Engineer: The target is the Arm DNA-binding domain-containing protein from Tenacibaculum sp. SZ-18, with this sequence: MLKSIEISKAMSLCINNGVRIYPVTSMGKYVKIQVNNNGRKHTYPEELHRTKDINKSIIEKYKYYSNKILKQFEFHETITNYKK

The starting minibinder is: QKMIKPLEMTAEFLQDEVDEEPDNEETKELLKEFKQLIARVKAKVEASGSKDEFAAAIAVMKETGMREVLERVLNKLAKRPPSIQLMKDLLLN

Backbone model:
Amino acid sequence: MLKSIEISKAMSLCINNGVRIYPVTSMGKYVKIQVNNNGRKHTYPEELHRTKDINKSIIEKYKYYSNKILKQFEFHETITNYKK
Amino acid sequence: QKMIKPLEMTAEFLQDEVDEEPDNEETKELLKEFKQLIARVKAKVEASGSKDEFAAAIAVMKETGMREVLERVLNKLAKRPPSIQLMKDLLLN
């Protein structure tokens, strides 16, 4: 319940900042995860089973990129306080 | 003051660029040079009684080649994040 809300917030943060994470077809029942970060695309080489592994891996990627975005906000707060 | 933290976060952003360009040896070397710059700032803070991280960073920027290292890092990162350019105003004028 709380984790569902936190995942939804992580996904929203990513999408609002130009980061989209989604499966792309590889072979048969397998997919790879692609990240589109503001036009820069990176496809992870790991093949994942479409029904066993994919949701967990996509959620982990959204958490990873949302943390990067939060670090960019923290950097902004830190650096702007020095100018005062 | 907390100047080391934003410098280390800048190194994290540069590491992200290295990961996106695994064949770019120039960017990998730049990351090494920038980590050395951060280590020199830490050393000056440790040797200083005041522990003023901003003063230590300014002092390191006066050492030969160090302003150029930071300028190259900031140019490589451009506006990723956009606020990275404020580091230029703080440390490079």

Analyst: Every structure and outcome here comes from computer prediction, not from measurement.

Engineer: The first step is P6A/E12K/D16N/L90I. In the binder's first helix, P6 rests against target F75 and T78, E12 forms a salt bridge with target K71, and D16 lies against target K68. L90, in helix 5, meets target I79 and Y82. What happens?

Analyst: The predicted loss is large, and the binder has no reliable placement. Putting a positive charge opposite target K71 is a plausible cause, though any of the changes could contribute. The starting design remains the parent sequence.

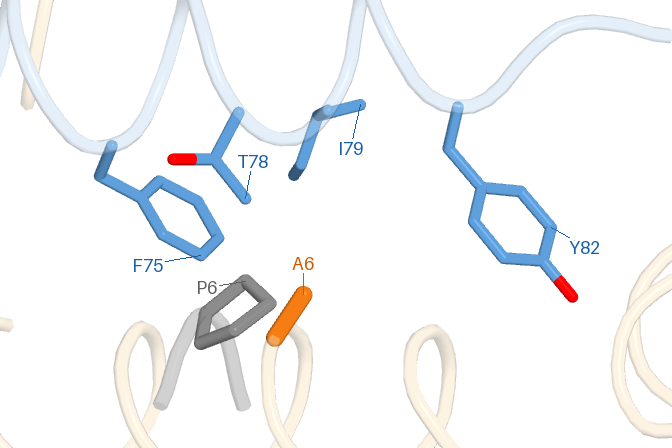
Binder P6A beside target F75, T78, I79 and Y82, with the old side chain gray, the new one orange and target residues blue. Here and below, any dashes link polar atoms that lie close in one sampled model; some don't hold up in repeat predictions, and the text doesn't count them.

Engineer: What about P81V/M87L? Binder P81, in the loop before helix 5, touches target Q72, while M87, within that helix, covers target F75 and I79.

Analyst: The modelled interface improves, and this becomes the parent sequence. Both replacements keep those partners. Binder S83 gains a hydrogen bond to target H76, while binder Q1 loosens from target Y82. Leucine may fit the hydrophobic patch with less flexibility than methionine, but valine could equally be responsible.

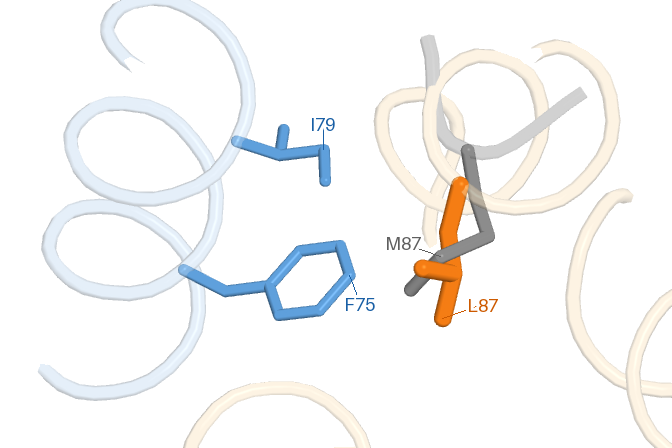
Binder M87L with target F75 and I79.

Engineer: Next is E20D/F54W/L86P/L87F. Binder E20, in helix 1, pairs with target K68, and F54, in helix 3, meets target Y82 and K84. In helix 5, L86 touches target I79, and L87 touches both I79 and F75.

Analyst: Computed binding goes down, so the parent sequence stays. Binder D20 keeps the salt bridge and F87 keeps its partners, but W54 finds no lasting contact and P86 only grazes target I79. Proline lacks the backbone hydrogen that helices rely on, so it may also distort helix 5.

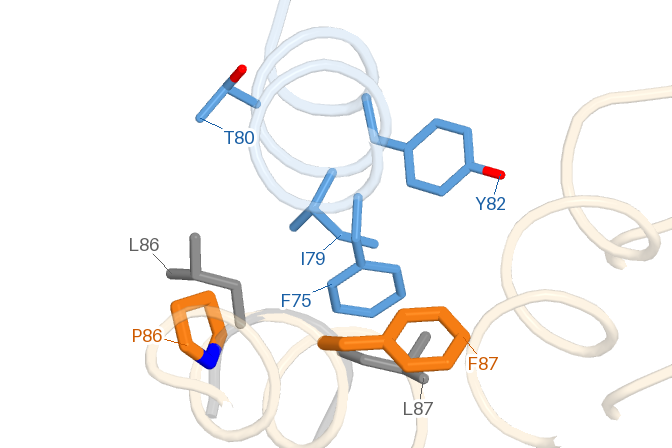
Binder L87F and L86P with target F75, I79, T80 and Y82.

Engineer: And P6L/E20A/F54Y/I84V? In the parent sequence, P6 touches target T78, E20 bridges to target K68, F54 lies against target Y82 and K84, and I84, in helix 5, meets target F75.

Analyst: That gives a predicted gain, and all four changes carry forward. Binder L6 spans target F75, T78, I79 and Y82, while Y54 and V84 keep their predecessors' partners. Binder A20 lies against target R40, and binder D16 takes up a salt bridge with target K68. Leucine filling out the hydrophobic surface is an appealing explanation, though its share isn't isolated.

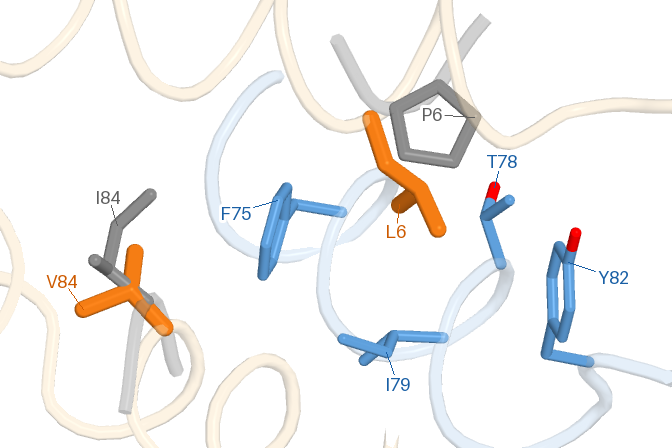
Binder P6L and I84V with target F75, T78, I79 and Y82.

Engineer: How does Q1D/K2H fare? At the binder's N-terminal loop, Q1 brushes target Y82 and K2 leans on target T78.

Analyst: Computed binding is essentially unchanged, and the parent sequence is kept. Binder D1 hydrogen-bonds to target Y82 and H2 still meets target T78, but binder L90 loses target K84. A hydrogen bond at an exposed chain end may offer little over bonding to water.

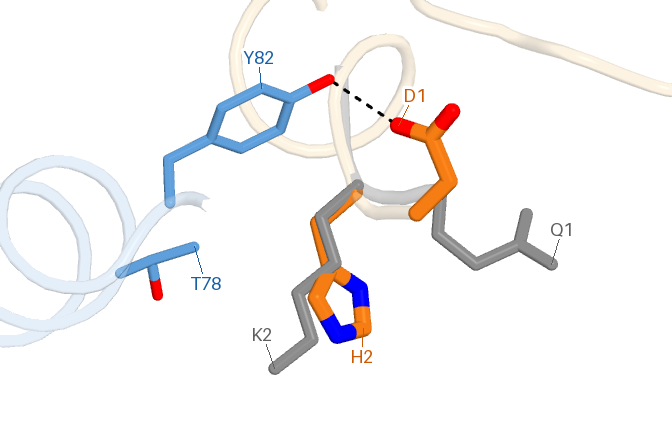
Binder K2H and Q1D with target T78 and Y82.

Engineer: Take D16P/E17V, in helix 1. Binder D16 forms a salt bridge with target K68, and E17 forms one with target R40.

Analyst: The modelled interaction gets much weaker, with no trustworthy arrangement of the complex. Both negative charges disappear, and proline and valine are poor helix formers, so lost attraction and a disturbed helix are both plausible causes.

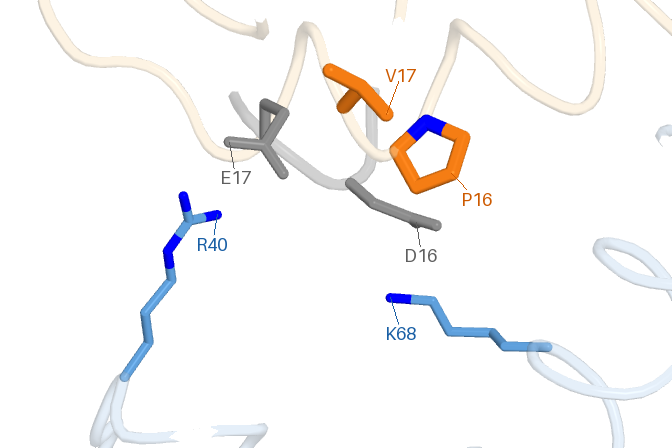
Binder D16P and E17V with target R40 and K68.

Engineer: What of M9P/E12N/L86V/L87I? Binder M9, in helix 1, lies across target K71, E74 and F75, and E12 pairs with K71. Binder L86 and L87 share target I79, with L87 also on F75.

Analyst: This is predicted to weaken binding sharply. Binder P9 loses target E74, and N12 touches target K68 instead of bridging to K71. Binder V86 keeps target I79, but I87 merely skims F75, and binder L6 loses I79. Proline and side chains branched near the backbone probably unsettle both contacting helices.

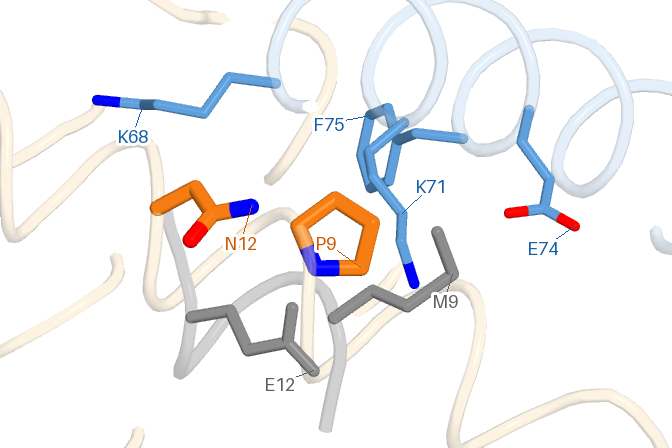
Binder M9P and E12N with target K68, K71, E74 and F75.

Engineer: Now T10V/Y54F/V81I/V84I. Binder T10, in helix 1, grazes target F75, and V84 rests on it. Binder Y54 meets target Y82 and K84, and V81 meets target Q72.

Analyst: The modelled interface deteriorates. Binder V10 sits more firmly on target F75 and both isoleucines keep their partners, but F54 loses target K84. Binder L90 also leaves target I79, A20 leaves target R40, and R80 loses its hydrogen bond to the backbone of target N37. The added bulk may nudge the binder out of position.

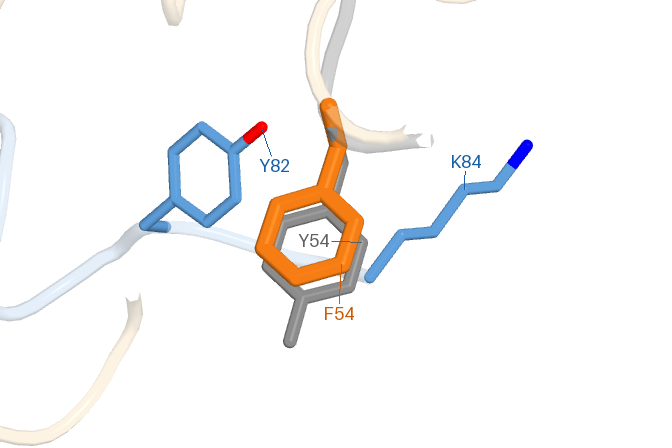
Binder Y54F with target Y82 and K84.

Engineer: Consider K5I/E12Q/F13H/E21R. Binder K5 and E12, in helix 1, form salt bridges with target E74 and K71, and F13 lies across target K71, Q72 and F75. Binder E21, in the following loop, pairs with target R40.

Analyst: Computed binding falls steeply. Binder H13 keeps the same neighbours, but Q12 hardly reaches target K71, and I5 and R21 hold no stable contact. The salt bridges from binder D16 and E17 vanish too, suggesting that lost charge complementarity lets the helix shift.

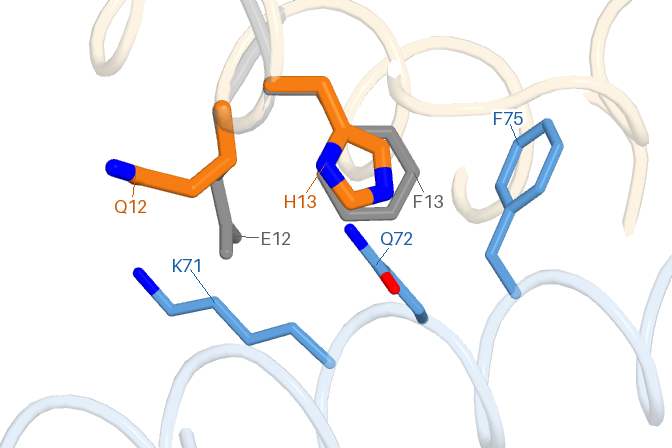
Binder F13H and E12Q with target K71, Q72 and F75, the old binder superimposed on the new pose.

Engineer: What does L6I/F13Y/V84E/L90V do? Binder L6, F13 and V84 all touch target F75, with L6 also reaching T78, I79 and Y82, and F13 reaching K71 and Q72. Binder L90 meets target I79, Y82 and K84.

Analyst: It brings a large predicted loss and leaves the binding arrangement uncertain. Burying glutamate against target F75 would probably be costly, although the other changes reshape the same hydrophobic region.

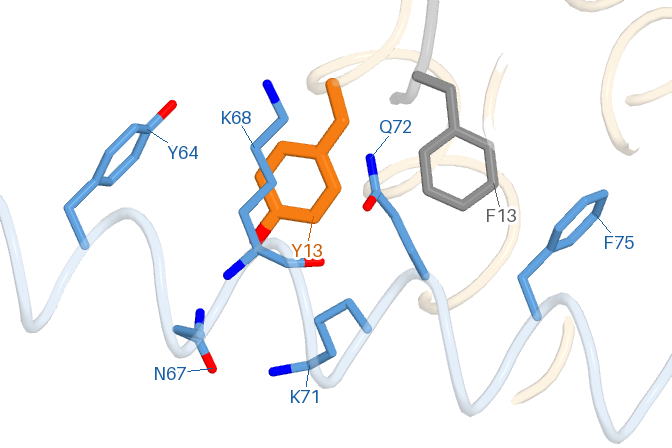
Binder F13Y with target Y64, N67, K68, K71, Q72 and F75.

Engineer: And K2I/A20Q? Binder K2 touches target T78, and A20 sits against target R40.

Analyst: The modelled interaction gets weaker. Binder I2 moves to target Y82, Q20 makes only faint contact with target R40, and binder M9 loses target K71. A small residue may let helix 1 approach R40 more closely, but the two changes can't be separated.

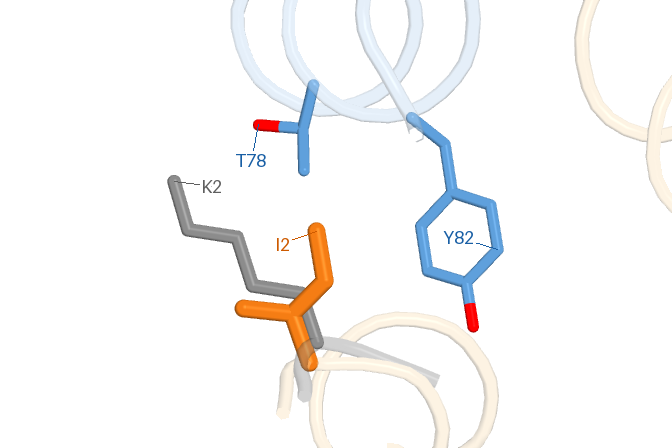
Binder K2I with target T78 and Y82.

Engineer: How about V81T/L87F? Binder V81 rests on target Q72, and L87 on target F75 and I79.

Analyst: Computed binding goes down. Binder F87 keeps both partners, but T81 nearly loses target Q72. Binder L86 parts from target I79, F13 from target K71, and R80 from the backbone of target N37. The ring may crowd its neighbours, which would fit the earlier loss involving L87F, though polar threonine could matter too.

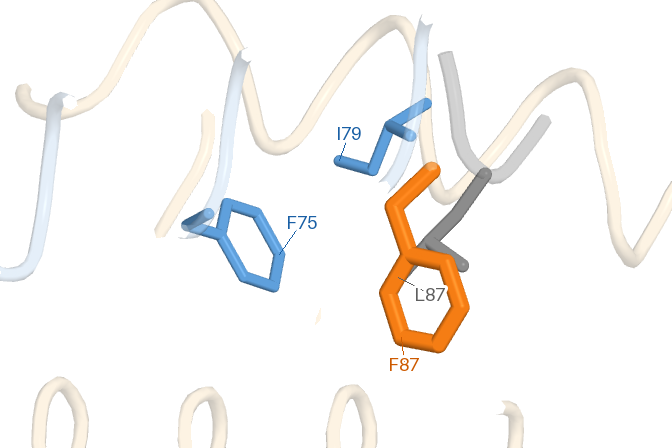
Binder L87F with target F75 and I79.

Engineer: Next, K5N/E12W/V84Y/L90F. Binder K5 and E12 pair with target E74 and K71, V84 meets target F75, and L90 meets target I79, Y82 and K84.

Analyst: The modelled interface deteriorates badly. Binder W12 spreads over target Y64, N67, K68 and K71, with a backbone hydrogen bond to K68, and Y84 and F90 retain their partners. Yet both salt bridges are gone, and binder L87 loses target I79. Extra aromatic surface apparently can't replace matched charges and a close fit.

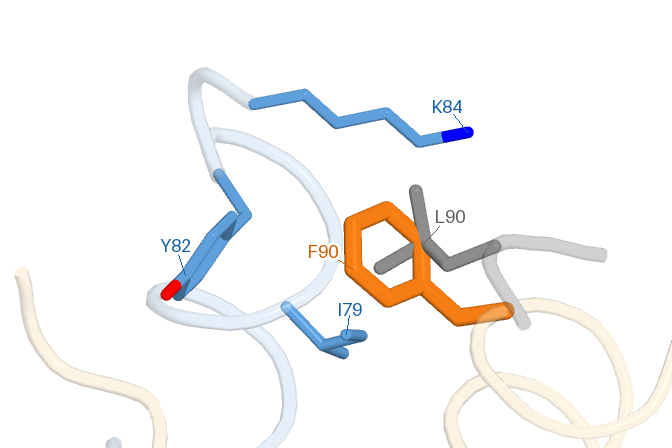
Binder L90F with target I79, Y82 and K84.

Engineer: What follows from K2Y/M9I/E12L/E17M? Binder K2 touches target T78, M9 spans target K71, E74 and F75, and E12 and E17 bridge to target K71 and R40.

Analyst: A large predicted loss. Binder Y2 keeps target T78, and L12 touches target K71 without a charge to pair with it. Binder I9 loses K71, while M17, A20 and E21 all lose their hold on target R40. Hydrophobic replacements seem ill suited to this positively charged stretch.

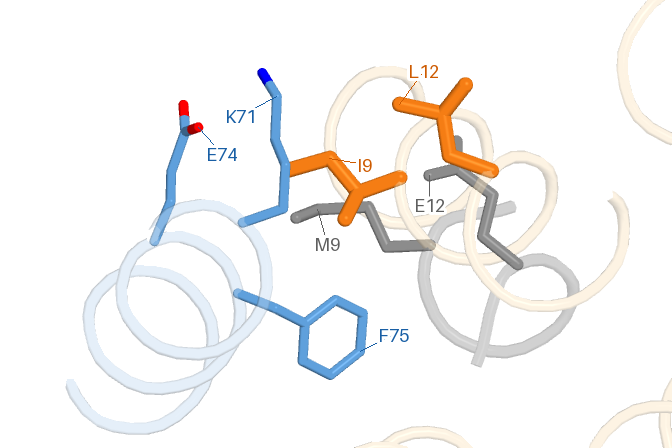
Binder M9I and E12L with target K71, E74 and F75.

Engineer: Then there is D16E/V84M. Binder D16 bridges to target K68, and V84 lies against target F75.

Analyst: The modelled interaction gets far weaker. Both replacements still touch those partners, but the salt bridge is lost, and binder E17, A20 and E21 separate from target R40. Binder R80 also ends up near the like charge of target K68. Either longer side chain might displace the binder, so preserving charge or hydrophobicity may not be enough.

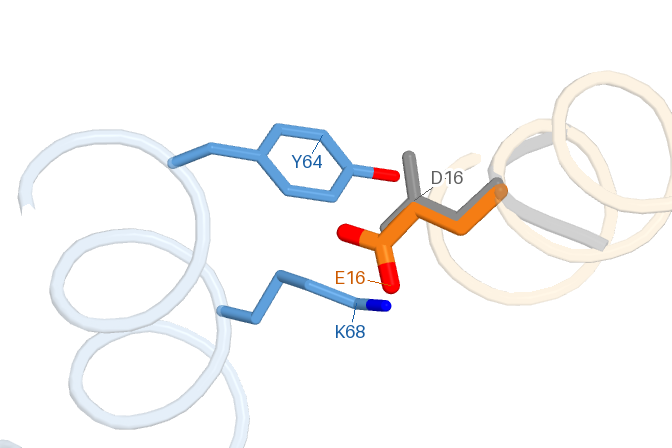
Binder D16E with target Y64 and K68, the old binder superimposed on the new pose.

Engineer: What about Q1V/M9E/F13M/L86G? Binder Q1 brushes target Y82, M9 and F13 both cover target K71 and F75 while reaching E74 and Q72 respectively, and L86 meets target I79.

Analyst: This is predicted to weaken binding greatly. Binder E9 and M13 retain only target F75, V1 and G86 make glancing contacts, and binder K5 and E12 lose their salt bridges. Glutamate near target E74 may be repelled, while losing the ring and the leucine probably leaves gaps.

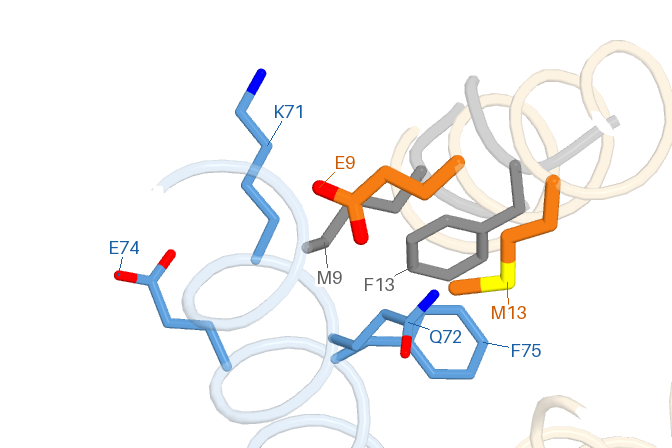
Binder F13M and M9E with target K71, Q72, E74 and F75.

Engineer: Which design comes out best overall?

Analyst: The one from the fourth step, carrying P6L/E20A/F54Y/P81V/I84V/M87L, with a confidently modelled interface and a large predicted gain over the start. Its sequence is: QKMIKLLEMTAEFLQDEVDAEPDNEETKELLKEFKQLIARVKAKVEASGSKDEYAAAIAVMKETGMREVLERVLNKLAKRVPSVQLLKDLLLN

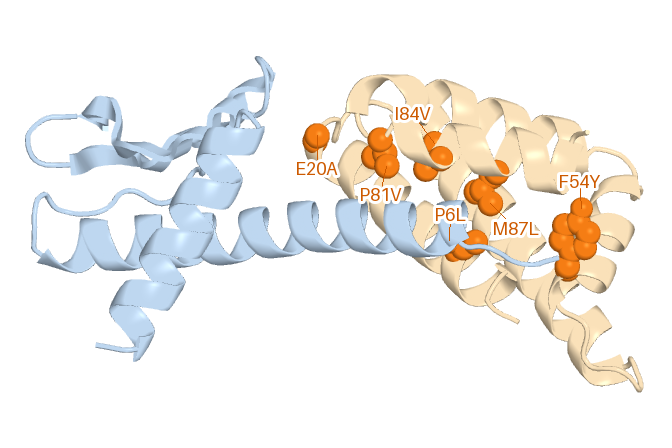
The whole final complex, with the target pale blue, the binder pale orange and side chains that differ from the start as orange spheres.

Engineer: What does this target want from a binder?

Analyst: The predictions favor a snug hydrophobic surface around target F75, I79 and Y82. The binder supplies it through leucines at 6, 86, 87 and 90, methionine at 9, phenylalanine at 13 and a compact valine at 84. At the edges, binder V81 meets target Q72, and Y54 meets target Y82 and K84.

They also favor matched charges along and just beyond helix 1: binder K5 with target E74, E12 with target K71, D16 with target K68, and E17 and E21 with target R40, beside a small binder A20.

Since the changes always come in groups, individual preferences remain inferences. The pattern argues against removing or reversing those charges, putting proline within the contacting helices, and placing charged or bulkier side chains at binder positions 84 and 87.